The target is a (2Fe-2S) ferredoxin from Sphingomonadales.

Target sequence: MLVRFIDPEGREHVVEGEVGESAMRCATRALIPGVIGECGGAMACATCHCYAAPPAGATLPEPAPQERDMIDGCIDTRPTSRLTCQVVLEPALAGITFTVPASQV

Starting binder: GEEREARIRELRRQIRSLRRVIEDLIAEFDIVRREYLLAVARAEREGGSDSEAERDYKEAKEEYSKRIYKESIGFRDLKYELRALQ

The two are predicted to dock like this:
Amino acid sequence: MLVRFIDPEGREHVVEGEVGESAMRCATRALIPGVIGECGGAMACATCHCYAAPPAGATLPEPAPQERDMIDGCIDTRPTSRLTCQVVLEPALAGITFTVPASQV
Amino acid sequence: GEEREARIRELRRQIRSLRRVIEDLIAEFDIVRREYLLAVARAEREGGSDSEAERDYKEAKEEYSKRIYKESIGFRDLKYELRALQ
């Protein structure tokens, strides 16, 4: 499935994501600037923070309380902020865009 | 009063300082990422891969992630304290 990343410099990266992997693992495998991510499933690192834009007709569930708490440790949060370690790729999200915050350079 | 406002000014200073620490850590890791990309490109030109560079990159990711996480928790807590005084 196609996943799009906008890096801190505004450049678009189109990556082939695997269903069932996290968006963070997809980004780190593609070496997207500003996604450092080695959360280990602990939801522990603000280093995987992105702004998520699902494709038309798709929605992401609201972040769980623990994820929301960790998002509050990130720089330049927005209502669309997600920890990409908590976003699991599924077919309905094909074409989802993640924007890496500029402050994470 | 005046003590509350003094605490607010101190918290804002601490938040600015910690933001810079986090930004510097992220920038340091970006240098590491760029160096790794060069090592990968060099290895590919020679028809292979660089397992030492890959291992070193993985270790750096883990180290910077831990350091940034620790500072991010402090940054969050300072913001919560500031919000409570306002």
């Amino acid at each position: 499935m196609l996943v799009r990343f906008i890096d801190p410099e505004g450049r678009e990266h189109v990556v082939e994501g695997e269903v069932g992997e996290s968006a963070m693992r997809c980004a780190t495998r593609a070496l997207i600037p500003g996604v450092i991510g080695e959360c280990g499933g602990a939801m522990a690192c603000a280093t995987c923070h992105c702004y998520a834009a699902p494709p038309a007709g798709a929605t992401l569930p609201e972040p769980a309380p623990q994820e929301r708490d960790m998002i509050d440790g990130c720089i330049d949060t927005r209502p669309t902020s997600r920890l990409t370690c908590q976003v699991v790729l599924e077919p309905a999200l094909a074409g989802i865009t993640f924007t890496v915050p500029a402050s994470q350079v | 009063g005046e003590e509350r406002e003094a605490r607010i000014r101190e918290l804002r200073r601490q938040i600015r300082s910690l933001r810079r620490v986090i930004e510097d850590l992220i920038a340091e890791f970006d240098i590491v990422r760029r160096e790794y990309l060069l090592a990968v490109a060099r290895a590919e030109r020679e028809g292979g891969s660089d397992s030492e560079a890959e291992r070193d990159y993985k270790e750096a990711k883990e180290e910077y992630s831990k350091r940034i996480y620790k500072e991010s928790i402090g940054f969050r807590d300072l913001k919560y304290e500031l919000r409570a005084l306002q």

Every structure here is computed, and so is every verdict on whether a mutation helps binding, hurts it or leaves it alone; nothing was measured.

## Lys61→Gln

The model cannot place the starting binder on the target with confidence, so Lys61, on the binder's second helix, has no reliable contacts. What happens when it becomes glutamine?

Result: The mutant is far more likely to bind, by the model, and becomes the baseline. Gln61 hydrogen-bonds to the backbone of target Ile36 and rests against Ile36 and Glu38. Its neutral amide may suit this exposed loop backbone better than a long, charged lysine.

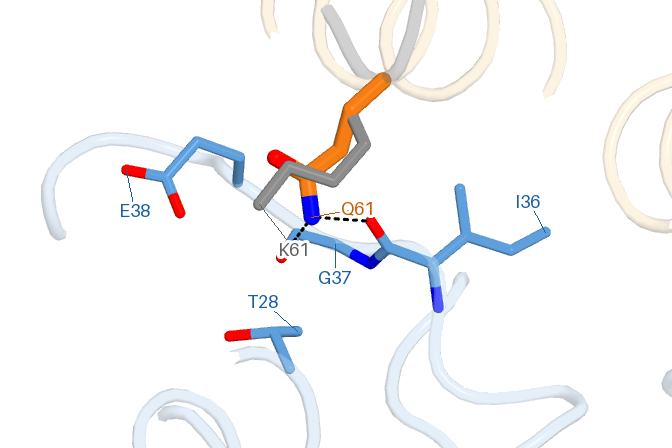
Lys61→Gln beside target Ile36, Gly37 and Glu38, with the old side chain in gray, the new one in orange and target residues in blue. In every panel, a dashed line is a polar contact in that particular model; the discussion ignores those that don't recur across predictions.

## Phe75→Leu

Binder Phe75, further along the second helix, lies against target Gly73 and Ile75. How does leucine compare?

Result: The mutation is predicted to destabilize the complex greatly. Leu75 only grazes the patch, and despite new contacts elsewhere, binder Tyr80 loses its hydrogen bond to target Asp72. A broad ring probably covers the surface around a glycine better than a shorter, branched chain.

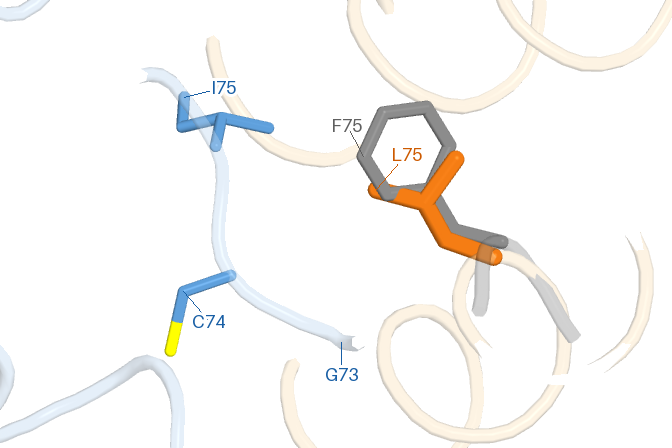
Phe75→Leu with target Gly73, Cys74 and Ile75.

## Ile68→Phe

In the middle of the second helix, binder Ile68 touches target Thr47. What does an aromatic ring do here?

Result: This mutant comes out far behind in the prediction. Phe68 reaches target Ile36 and Ala46 as well as Thr47, so the contacts alone don't explain the drop. The ring may be too bulky for the helix to seat well.

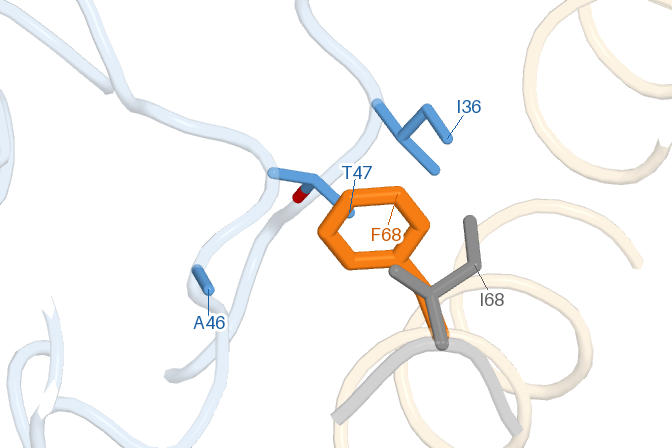
Ile68→Phe with target Ile36, Ala46 and Thr47.

## Tyr69→Arg and Phe75→Leu

Binder Tyr69 sits against target Ala44 and Met70. What if it becomes arginine while Phe75, over target Gly73 and Ile75, becomes leucine?

Result: The pair is computed to be unfavorable. Arg69 merely brushes target Ala44 and Cys45, and Leu75 again makes little contact, though binder Ser72 gains a hydrogen bond to the backbone of target Gly73. The setback is milder than with Leu75 alone, so arginine cannot be blamed for it.

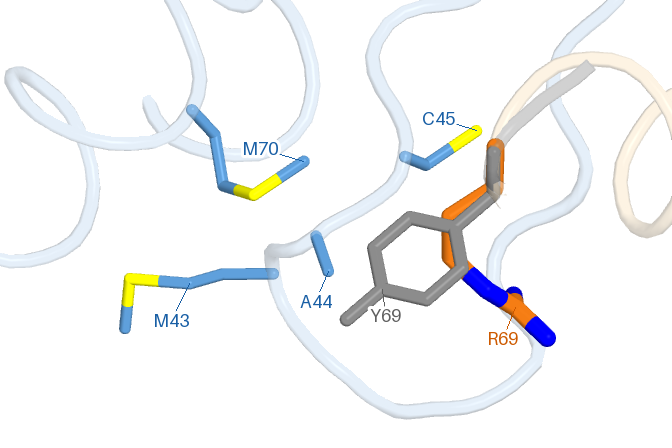
Tyr69→Arg with target Ala44, Cys45 and Met70.

## Arg76→Asn

Binder Arg76 stretches across Asp69, Asp72 and Gly73 on a target helix. How does a short, neutral asparagine fare?

Result: The change is predicted to be strongly deleterious, and the model no longer settles on a pose. Arginine's reach and positive charge likely matter beside these aspartates.

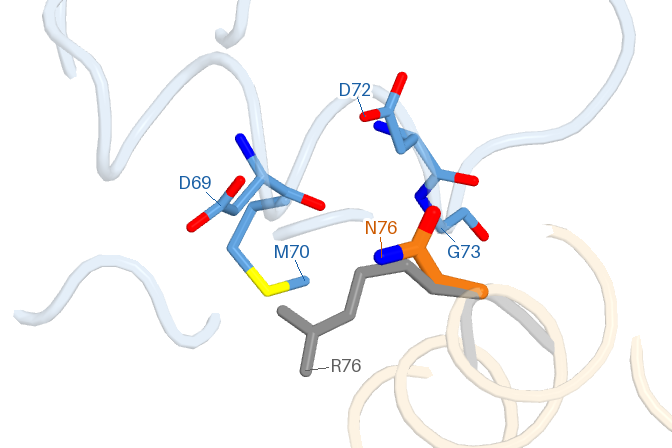
Arg76→Asn laid onto the baseline pose, with target Asp69, Asp72 and Gly73.

## Phe75→His

What if the binder's contact with target Gly73 and Ile75 is offered histidine in place of Phe75?

Result: By the model, this mutant is less likely to bind. His75 hydrogen-bonds to the backbone of target Gly73 but gives up the packing against Ile75. It costs less than leucine alone, suggesting that a flat ring helps here and a larger, nonpolar ring helps more.

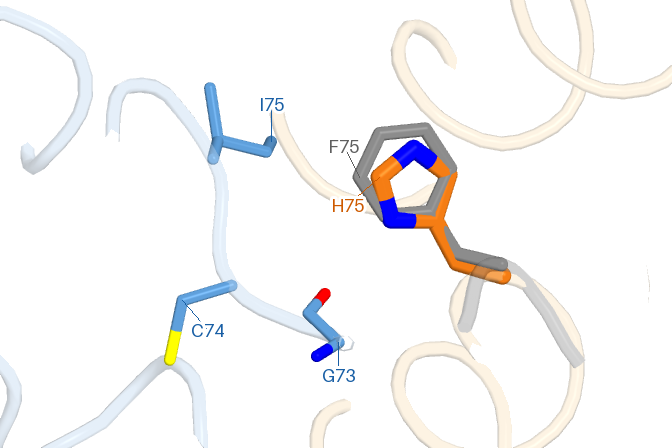
Phe75→His with target Gly73, Cys74 and Ile75.

## Ser65→Ala and Phe75→Leu

Binder Ser65 only skims target Ile36, Gly37, Glu38 and Thr47. What comes of making it alanine, together with leucine for Phe75 at target Gly73 and Ile75?

Result: The combination is computed to be highly unfavorable. Ala65 nestles against target Glu38, while Leu75 again sits loosely. Since Leu75 alone produces a similar fall, this says little about alanine.

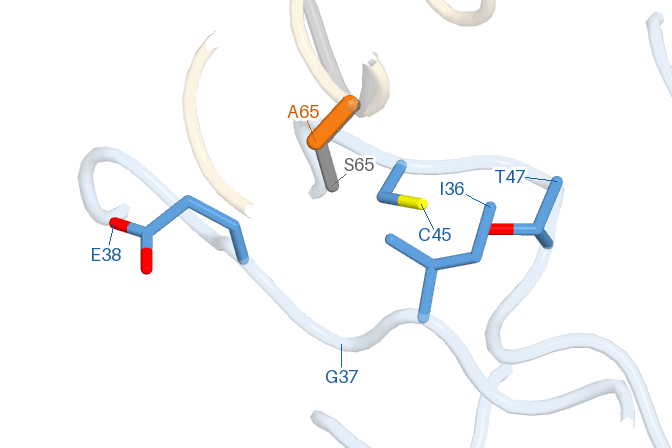
Ser65→Ala with target Ile36, Gly37, Glu38 and Thr47.

## Arg33→Tyr and Tyr57→Leu

Arg33, on the binder's first helix, touches target Pro33, and Tyr57, on the second, touches target Leu31. How do tyrosine and leucine do in their places?

Result: The prediction puts this mutant far behind. Tyr33 meets both target residues and hydrogen-bonds to the Leu31 backbone, but Leu57 hardly reaches Leu31. Thinner coverage at position 57 could be responsible, though neither mutation is tested alone.

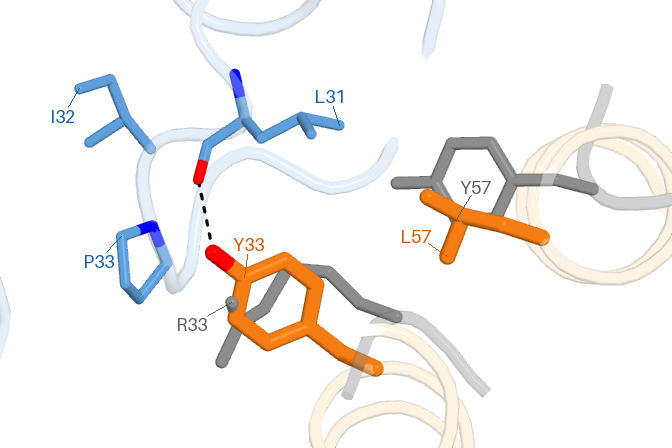
Arg33→Tyr and Tyr57→Leu with target Leu31, Ile32 and Pro33.

## Arg19→Phe

On the first helix, binder Arg19 leans on target Ile75 and forms a salt bridge with target Asp76. What is the effect of phenylalanine?

Result: It is predicted to destabilize the complex severely, leaving no dependable pose. A ring could in principle cover the isoleucine, but it cannot pair with the aspartate, which is the likely problem.

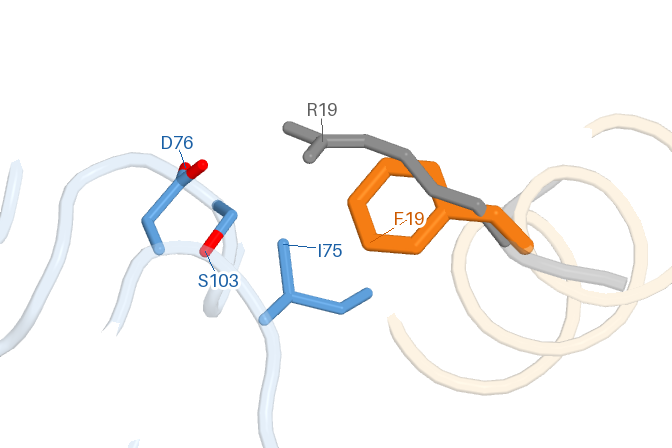
Arg19→Phe laid onto the baseline pose, with target Ile75 and Asp76.

## Asp30→Phe

Binder Asp30, also on the first helix, touches the target's last residue, Val105. How does a large hydrophobic side chain compare?

Result: The mutation is predicted to be deleterious. Phe30 contacts target Pro33, Gly34 and Ile36 instead. Meanwhile binder Arg33 loses target Pro33, and binder Tyr36 and Leu37 lose target Leu31. The ring seems to gain its contacts at its neighbors' expense.

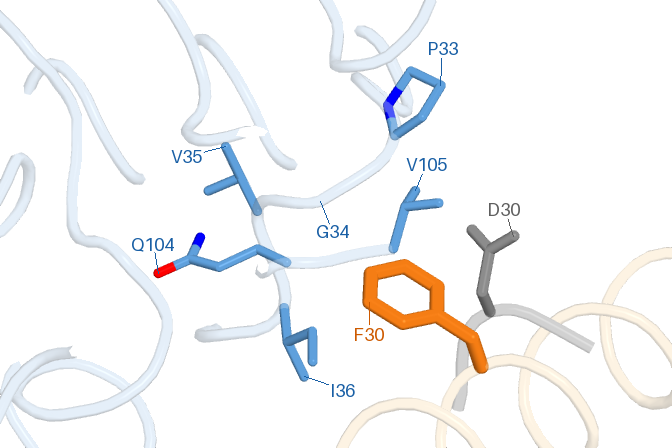
Asp30→Phe with target Pro33, Gly34, Ile36 and Val105.

## Ser65→Ala and Tyr80→His

Binder Ser65 lightly touches target Ile36 through Glu38 and Thr47, while binder Tyr80 hydrogen-bonds to target Asp69 and Asp72. What do alanine and histidine do together?

Result: The pair comes out ahead in the prediction, and both mutations join Gln61 in the baseline. Ala65 sits against target Cys39, and His80 keeps the hydrogen bond to Asp72. Binder Tyr69 shifts from target Ala44 to Cys39 and Met43, and binder Arg83 forms a salt bridge with Asp72. Alanine favors helices and may fit the loop more snugly, but the credit cannot be divided.

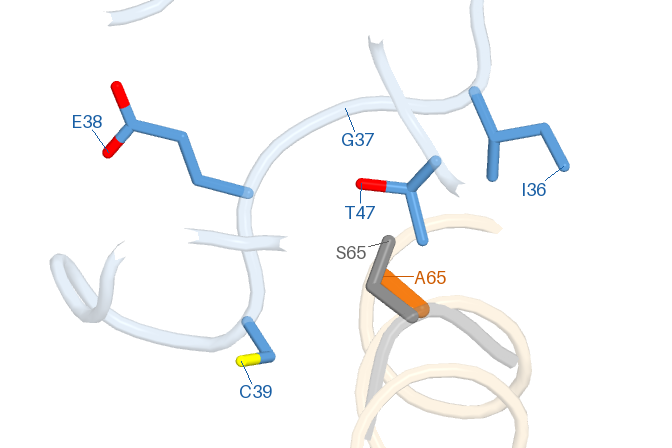
Ser65→Ala with target Gly37, Glu38 and Cys39.

## Arg76→Phe

Binder Arg76 now forms a salt bridge with target Asp69 and lies along Met70, Asp72 and Gly73. What about a large, uncharged replacement?

Result: The mutant is much less likely to bind, by the model, which cannot dock it convincingly. Together with the asparagine result, this suggests that the acidic patch wants positive charge, and that bulk is no substitute.

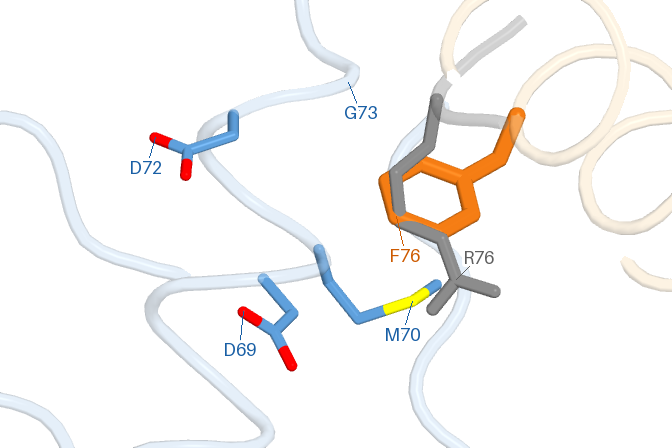
Arg76→Phe with target Asp69, Met70, Asp72 and Gly73.

## Ala65→Tyr

Binder Ala65 touches target Cys39. What happens with tyrosine in its place?

Result: The prediction is strongly unfavorable, and the binder's placement becomes uncertain. The helix runs close to the target loop here, and there is probably no room for so large a ring.

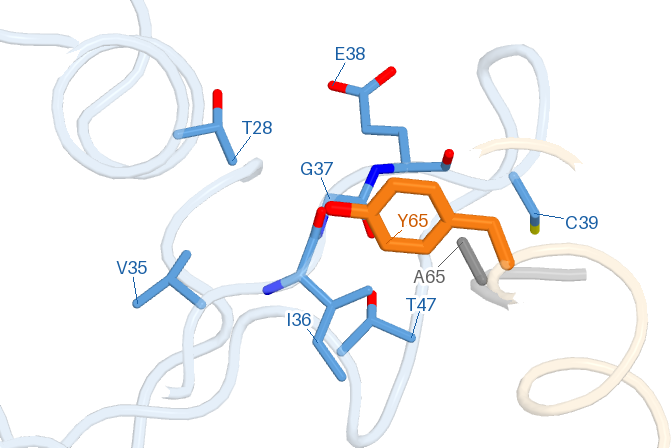
Ala65→Tyr laid onto the baseline pose, with target Ile36, Glu38, Cys39 and Thr47.

## Ala65→Ile

How does the mid-sized, branched isoleucine compare with binder Ala65 against target Cys39?

Result: The mutation is predicted to be roughly neutral, and alanine stays. Ile65 spreads along target Ile36 through Cys39, while binder Tyr69 loses its contact with Cys39. The gain and loss may cancel, and the site appears to tolerate moderate bulk.

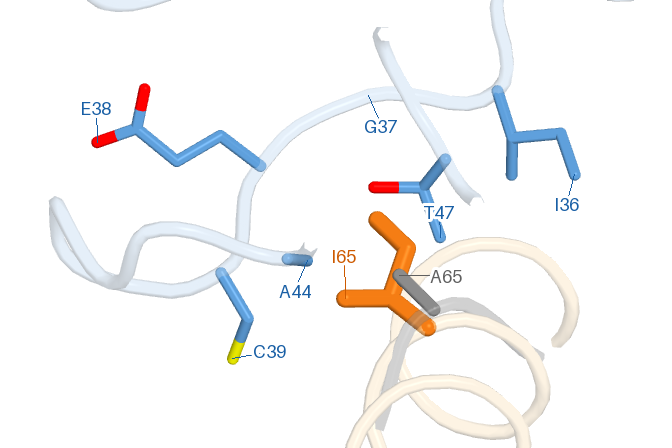
Ala65→Ile with target Ile36, Gly37, Glu38 and Cys39.

## Ile26→Phe

On the first helix, binder Ile26 rests against the target's tail at Gln104 and Val105. What does phenylalanine change?

Result: It is predicted to stabilize the complex and is carried into the baseline. Phe26 keeps Gln104, releases Val105 and reaches target Ile36 and Thr47. The longer ring plausibly ties the helix to the body of the target as well as to its tail.

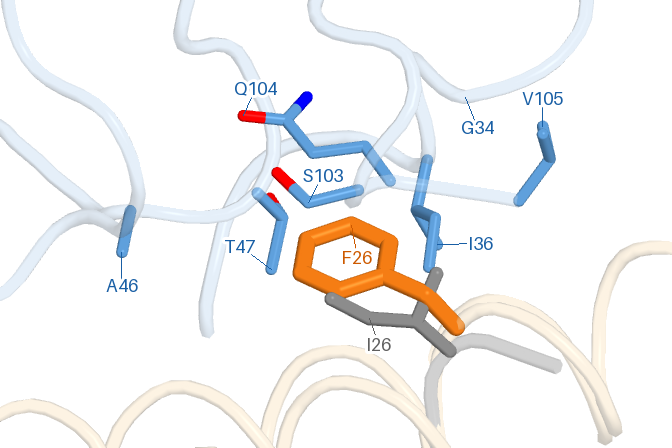
Ile26→Phe with target Ile36, Thr47, Gln104 and Val105.

## Ala65→Glu and Arg76→Glu

Binder Ala65 meets target Cys39, and binder Arg76 contacts target Asp72 and pairs with Asp69. What if both become glutamate?

Result: The double mutant falls far behind in the prediction, with no trustworthy pose. Glu76 would face the aspartates, and Glu65 would lie near target Glu38, so repulsion is plausible at both. Losing Arg76 may be enough by itself, as earlier mutants suggest.

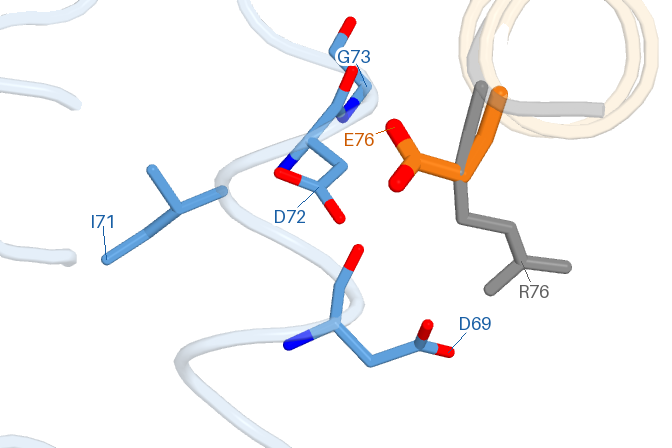
Arg76→Glu laid onto the baseline pose, with target Asp69, Asp72 and Gly73.

## Phe26→Asn

Binder Phe26 contacts target Ile36, Thr47 and Gln104. How does a small polar side chain fare?

Result: Asparagine is computed to be very unfavorable. It hydrogen-bonds to the backbone of target Ser103 and touches Gln104 and Val105, but leaves Ile36 and Thr47. Binder Tyr64 picks up those residues, while binder Gln61 loses its hydrogen bond to Ile36. With phenylalanine ahead of isoleucine and asparagine last, the position seems to reward hydrophobic bulk.

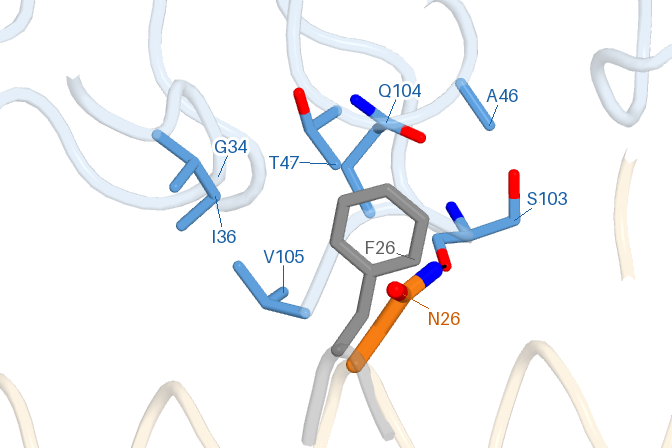
Phe26→Asn with target Ile36, Thr47, Ser103 and Gln104.

## Phe26→Asn and Ala65→Leu

What if binder Phe26, against target Ile36, Thr47 and Gln104, becomes asparagine while binder Ala65, against target Cys39, becomes leucine?

Result: This mutant is far less likely to bind, by the model. Asn26 again holds only the tail, and Leu65 touches target Thr47 instead of Cys39. Binder Gln61 loses its hydrogen bond, and binder Tyr36 and Tyr57 come away from target Leu31. Leucine offers no rescue, but Asn26 alone could account for the decline.

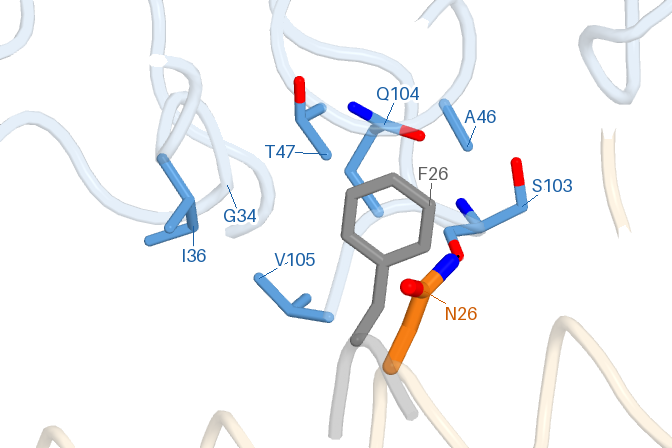
Phe26→Asn with target Ile36, Thr47, Gln104 and Val105.

## What this target wants

The best design carries Ile26→Phe, Lys61→Gln, Ser65→Ala and Tyr80→His. It has a confidently modelled interface and is predicted to be far more likely to bind than the starting binder.

Final binder: GEEREARIRELRRQIRSLRRVIEDLFAEFDIVRREYLLAVARAEREGGSDSEAERDYKEAQEEYAKRIYKESIGFRDLKHELRALQ

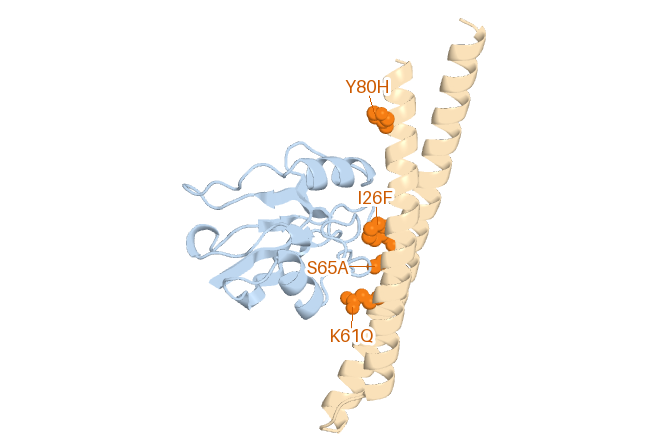
The final complex, with the target in pale blue, the binder in pale orange and the side chains that differ from the start as orange spheres.

At the target's Ile36 loop and Thr47, the predictions favor a binder with Gln61 to hydrogen-bond to the backbone, a large hydrophobic residue at 26, and isoleucine over phenylalanine at 68. Binder position 65 takes alanine or isoleucine against target Cys39, with binder Tyr69 alongside.

On the acidic side, they favor arginines at binder positions 19 and 76, paired with target Asp76 and Asp69. Binder Phe75 covers target Gly73 through Ile75, and binder Ser72 and Lys79 hydrogen-bond to the nearby backbone. His80 arrived with Ala65 and is not among the final model's contacts, so its own value is uncertain. At the other end, binder Arg33, Tyr36, Leu37 and Tyr57 gather around target Leu31 and Pro33.

The predictions argue against removing either salt-bridging arginine, shrinking the ring at 26 or 75, or adding a large ring at 30, 65 or 68. Extra contacts or a new hydrogen bond are not enough by themselves, especially when they displace existing packing.